Nanobody variants against a Paenibacillus phage ABA sandwich domain-containing protein

The target was a phage ABA sandwich domain-containing protein from Paenibacillus, possibly a single domain of it. Its site combined helical surfaces, a stretch of strand and nearby loops. Structures and outcomes alike were computed, and no binding was measured.

Target sequence: MTYTVEQIRQQPAGEQLDARLASAFGWEHYFAKTGIVVKRQDGKTFHAHLSTTWSGMELVVEEMRAEYSLELSVPGKRYGDRWAARFGIYSEHAFAETAPHAVAIAALLALKGETA

Starting nanobody, numbered sequentially along its 125 residues: EVQLVESGGGLVQPGGSLRLSCAASGVTYSDNIMGWFRQAPGKGREFVATHVIFEGIRRTNYADSVKGRFTISRDNAGNSVYLQMNSLRAEDTAVYYCLFRPIIGGIVDVNNKYWGQGTQVTVSS

Folding the sequences together gives this model.
Amino acid sequence: MTYTVEQIRQQPAGEQLDARLASAFGWEHYFAKTGIVVKRQDGKTFHAHLSTTWSGMELVVEEMRAEYSLELSVPGKRYGDRWAARFGIYSEHAFAETAPHAVAIAALLALKGETA
Amino acid sequence: EVQLVESGGGLVQPGGSLRLSCAASGVTYSDNIMGWFRQAPGKGREFVATHVIFEGIRRTNYADSVKGRFTISRDNAGNSVYLQMNSLRAEDTAVYYCLFRPIIGGIVDVNNKYWGQGTQVTVSS
Repeated sequence: MTYTVEQIRQQPAGEQLDARLASAFGWEHYFAKTGIVVKRQDGKTFHAHLSTTWSGMELVVEEMRAEYSLELSVPGKRYGDRWAARFGIYSEHAFAETAPHAVAIAALLALKGETA
Repeated sequence: EVQLVESGGGLVQPGGSLRLSCAASGVTYSDNIMGWFRQAPGKGREFVATHVIFEGIRRTNYADSVKGRFTISRDNAGNSVYLQMNSLRAEDTAVYYCLFRPIIGGIVDVNNKYWGQGTQVTVSS
């Protein structure tokens, strides 16, 4: 059974969300003591904190930018008191307490909505 | 057991085109990655292209060296993958291998890969 939009929105930041992002990107991965380790198709390997750190968020944005523009809003602006992120004008916004989390959720929503 | 059969290789002049096909049988995994790697003599296997089916997502990825020239696609059932290779160059000469990777419980395990037998592509004048 595939994840619904609501199940995606409810995923906490962390290794499980990172693993699902890696799978959606087609990256190999395994769980290590220090977090998830990913191997991209070009063979580059790194510890991925995709949904929990700004450096991990850069990897998500770099992967998504080939097809999508990013809208990212700080709390207390247009979208209330949480971070808001959206990839592409046809995707729904994701909201979270941190930017990396919001961006990670937004990426999955965009990939599911644009291709499903 | 998953079995992969590649076809479509051959000898072609620079600038020419070829279409590779890979048919998967024994496949019971709806979520998976299929794709193409290639290996020139004396070199390791090199990524060419992948097509992901995961939780309703369908996504393609390409090596920089082939982007704009090669197109990966799937049939409607998702059991076959194709590689349309245009504007072929001498450096594209290699054995092209089909890859299948199941996605189980949302995980792409590093040890869970299936390879085809390979099909030779030779680009020569």

At the start, the nanobody's CDR2 lay against target helix residues including R20, S23, A24, E63 and L111. Its CDR3 ran along the target's strand from E28 to F31. All mutations below were in the nanobody.

The first variant, F54L+R58F in CDR2, had far lower predicted affinity than the starting design. F54 had rested against target R20, S23 and A24, while R58 only grazed target T115. The variant could not be placed reliably, so its contacts were unknown and neither mutation could be singled out.

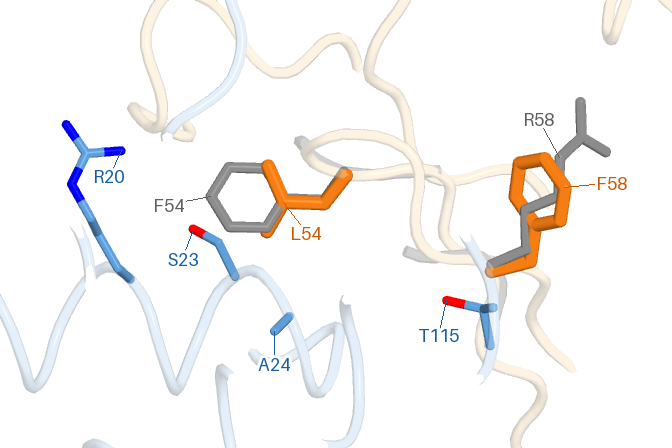
F54L+R58F laid onto the earlier design's pose near target R20, S23, A24 and T115, with old side chains gray, new ones orange and target residues blue. In every panel, a dashed line is a polar contact in that particular model; a bond that most other predictions lack is treated as absent in the text.

D31E in CDR1 left predicted affinity about the same. D31 had no consistent contact with the target, and the longer glutamate only brushed target M1. Elsewhere, nanobody E55 lost contact with target T2, and I57 with target K112. The starting design was kept.

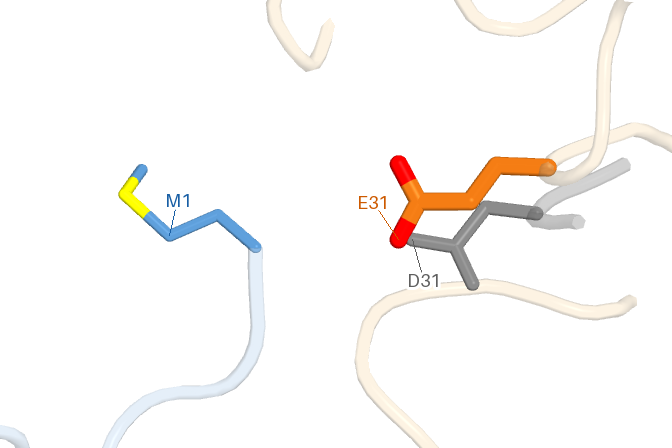
D31E near target M1.

R58G in CDR2 lowered predicted affinity. The arginine's marginal contact with target T115 did not explain this, and the variant's position on the target was uncertain. Glycine may have made the loop too flexible to hold its shape.

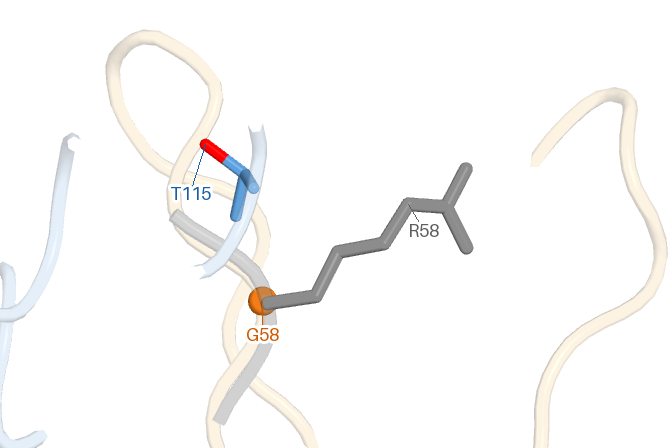
R58G near target T115.

With D31E+R101K, predicted affinity was higher, and this became the best design so far. E31 again just reached target M1. In CDR3, K101 kept the arginine's packing and salt bridge with target E28. Nanobody N61 gained a hydrogen bond to target E63, while E55 left target T2. Since D31E alone had been neutral, the lysine probably mattered, alone or in combination, although its own contacts did not show why.

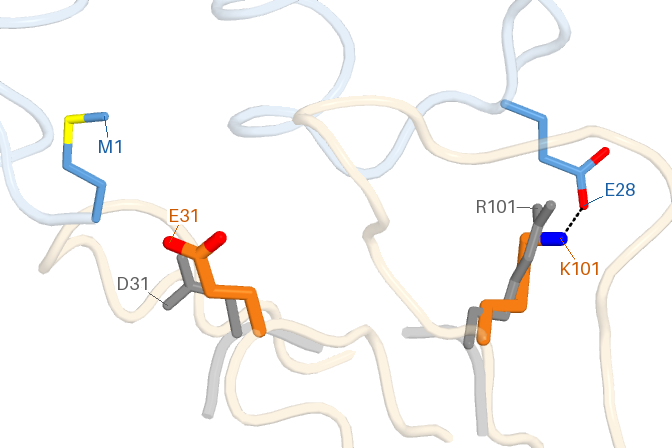
D31E+R101K with target M1 and E28.

V110P in CDR3 raised predicted affinity and was carried forward. Both valine and proline sat against target E28, so the contacts offered no explanation. Proline restricts the backbone and may have steadied the loop in its bound shape.

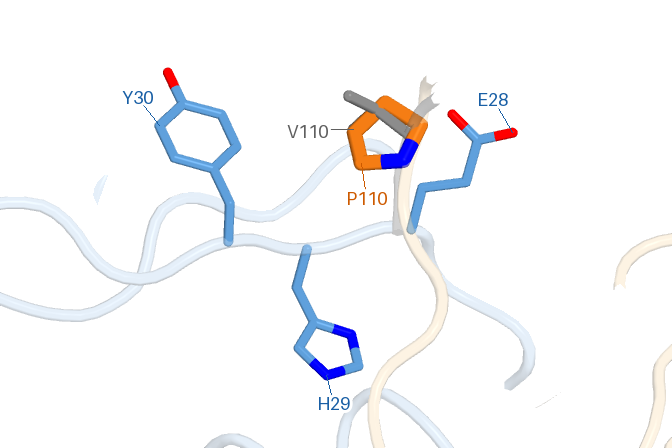
V110P beside target E28, H29 and Y30.

F54L on its own gave far lower predicted affinity than the best design so far. Leucine still touched target S23 and A24 but no longer met R20, and nanobody V108 lost contact with target W27. A flat aromatic ring can lie along an arginine side chain, an arrangement that branched leucine probably could not reproduce.

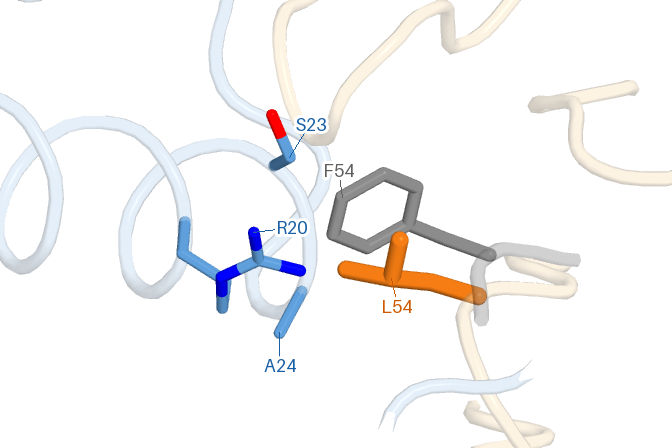
F54L with target R20, S23 and A24.

Predicted affinity fell steeply with F54R. The arginine touched and hydrogen-bonded to target S23, but gave up the ring's packing against R20 and A24 and brought a positive charge close to R20. In CDR3, G106 lost its backbone hydrogen bond to target S23, and I107 its contact with target H29. New contacts from nanobody V52 to target A24 and from N61 to target Q41 evidently did not offset the lost packing and likely repulsion.

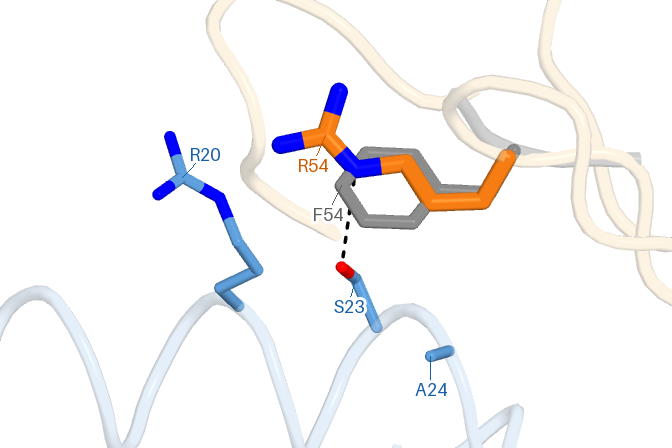
F54R with target R20, S23 and A24.

I33W in CDR1 resulted in much lower predicted affinity. Tryptophan lay against target G26, as isoleucine had, but hydrogen bonds disappeared between nanobody T50 and target Q41, the E55 backbone and target K112, and N61 and target E63. The bulky ring may have pushed neighboring parts of the interface out of position.

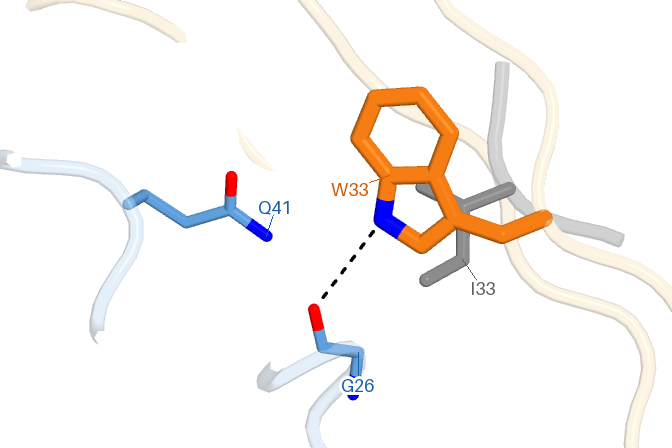
I33W near target G26 and Q41.

For T50N+K101R, predicted affinity was essentially unchanged, and the pair was not kept. In CDR2, N50 lost the threonine's hydrogen bond to target Q41 and only skimmed Q41 and G26. R101 maintained the packing and salt bridge with target E28. Nanobody N61 switched its hydrogen bond from target E63 to the backbone of F25. Either positive residue seemed workable at 101, though opposing effects of the two mutations could have canceled.

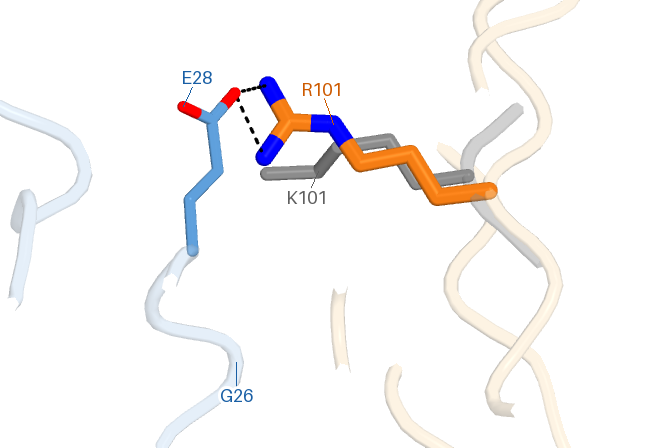
K101R near target G26 and E28.

F54T sharply reduced predicted affinity. Of the ring's partners on the target, R20, S23 and A24, threonine reached only A24. The backbone of nanobody E55 also lost its hydrogen bond to target K112. A short side chain apparently left too much of this helix surface uncovered.

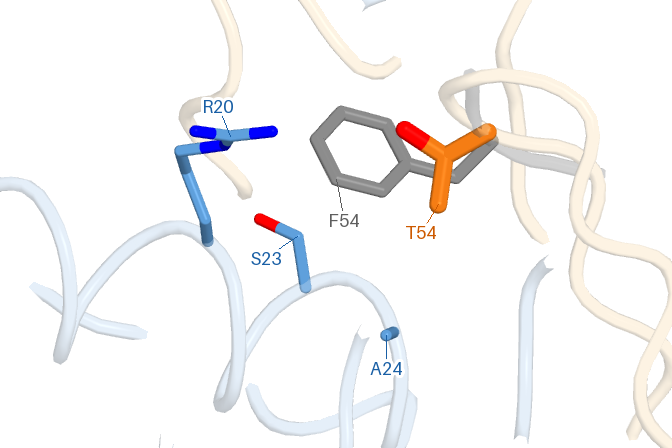
F54T with target R20, S23 and A24.

F54W had lower predicted affinity than the best design so far. Tryptophan preserved the contacts with target R20, S23 and A24, though neighboring E55 came away from target Y3. The drop was smaller than with leucine, arginine or threonine, suggesting that this patch favored an aromatic ring and that phenylalanine's size fitted better.

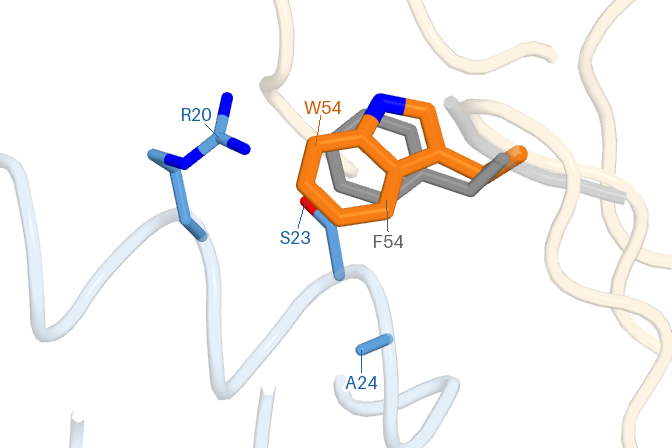
F54W with target R20, S23 and A24.

Predicted affinity was lower with V108T in CDR3. Valine had nestled against target S23, W27, E28 and H29, its backbone hydrogen-bonded to that of H29. Threonine kept the backbone pairing and the contacts with W27 and E28, but traded packing against S23 and H29 for further hydrogen bonding. Elsewhere, nanobody N61 bonded to target Q41 and I103 met target S23, while R59 lost its packing against target E63. The two side chains are similar in shape, so the cost may have come from stripping water off a hydroxyl in a spot better suited to a methyl group.

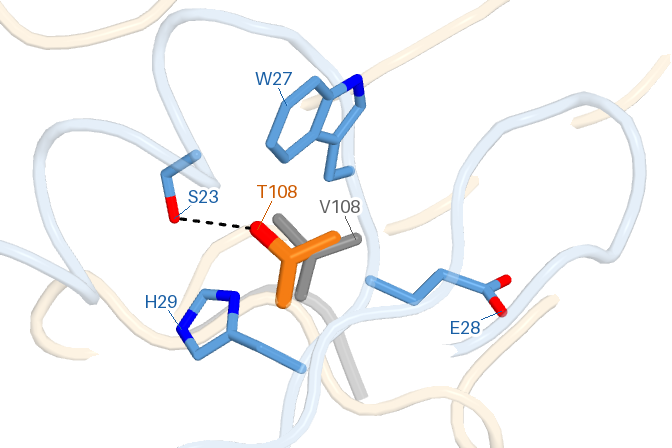
V108T among target S23, W27, E28 and H29.

T50L in CDR2 gave higher predicted affinity and became the best design so far. Leucine replaced the hydrogen bond to target Q41 with nonpolar contact against the same residue. Nanobody V52 now touched target A24, and R59 and K101 hydrogen-bonded to the backbones of target F25 and G26, respectively, while N61 lost its bond to target E63. The larger hydrophobic side chain may have filled the space better and helped seat its neighbors.

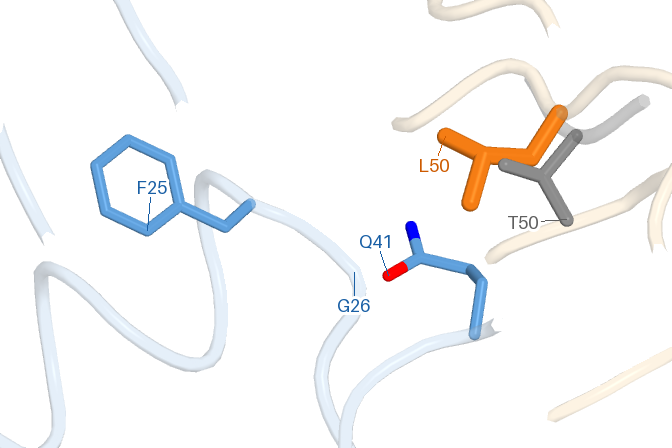
T50L near target F25, G26 and Q41.

I57V in CDR2 brought predicted affinity down. Isoleucine had spanned target L111 and K112, whereas valine, one carbon smaller, reached only L111. Nanobody K113 also lost its packing against target E28. The extra reach of isoleucine probably helped cover this helix.

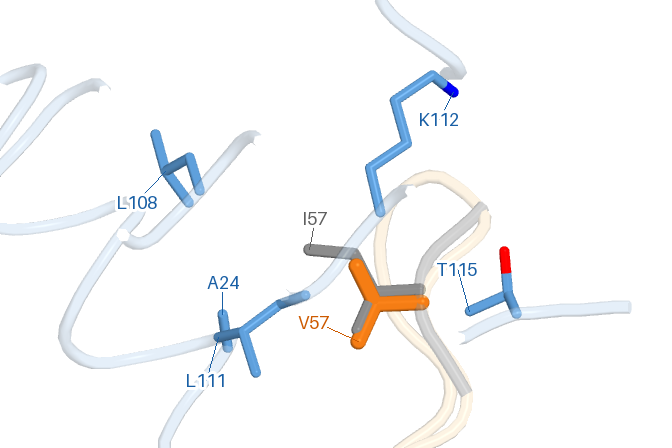
I57V among target A24, L108, L111, K112 and T115.

D109N in CDR3 made no appreciable difference to predicted affinity and was not retained. Aspartate and asparagine both made only glancing contact with target H29, so the charge here seemed to matter little.

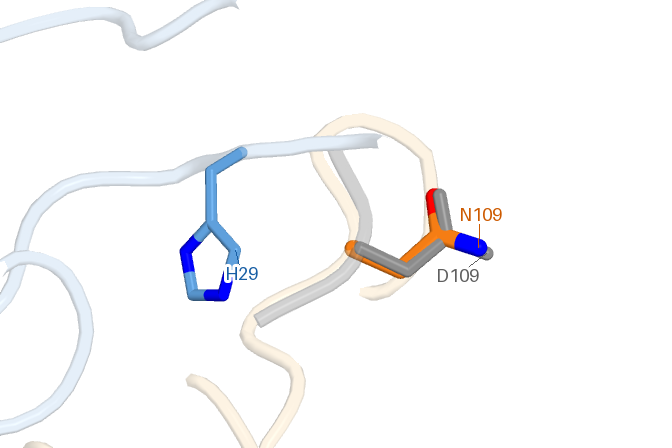
D109N near target H29.

The best design overall carried D31E+T50L+R101K+V110P. Its predicted affinity was far higher than that of the starting nanobody, and its interface was modelled with confidence.

Final sequence: EVQLVESGGGLVQPGGSLRLSCAASGVTYSENIMGWFRQAPGKGREFVALHVIFEGIRRTNYADSVKGRFTISRDNAGNSVYLQMNSLRAEDTAVYYCLFKPIIGGIVDPNNKYWGQGTQVTVSS

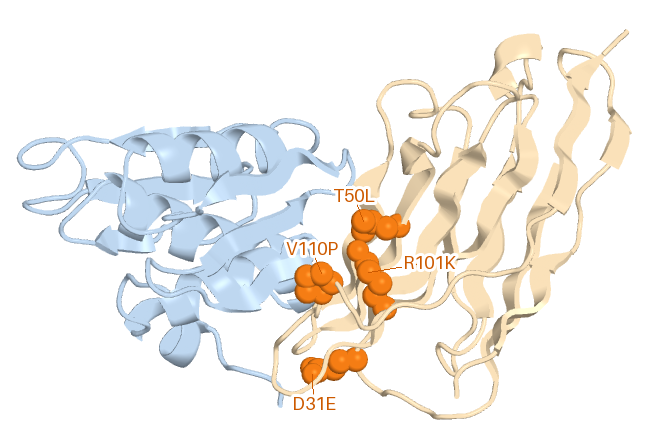
The final complex, with the target pale blue, the nanobody pale orange and side chains that differ from the start shown as orange spheres.

Overall, the predictions favored closely fitted nonpolar side chains on the nanobody: phenylalanine at 54 over target R20, S23 and A24, isoleucine at 57 against target L111 and K112, and leucine at 50 against target Q41. Along the target's strand, they favored valine at 108, paired by its backbone with H29, and proline at 110 beside E28.

Complementary charges accompanied this packing. Lysine or arginine at nanobody position 101 paired with target E28. The salt bridges from nanobody K113 to target E28, R59 to target E63 and E67, and E55 to target R20 remained in the final model, though those positions were never varied. Positions 31 and 109 tolerated conservative changes. The predictions argued against replacing F54, especially with a nonaromatic or positive residue, and against tryptophan at 33, a shorter side chain at 57, glycine at 58 and a hydroxyl at 108.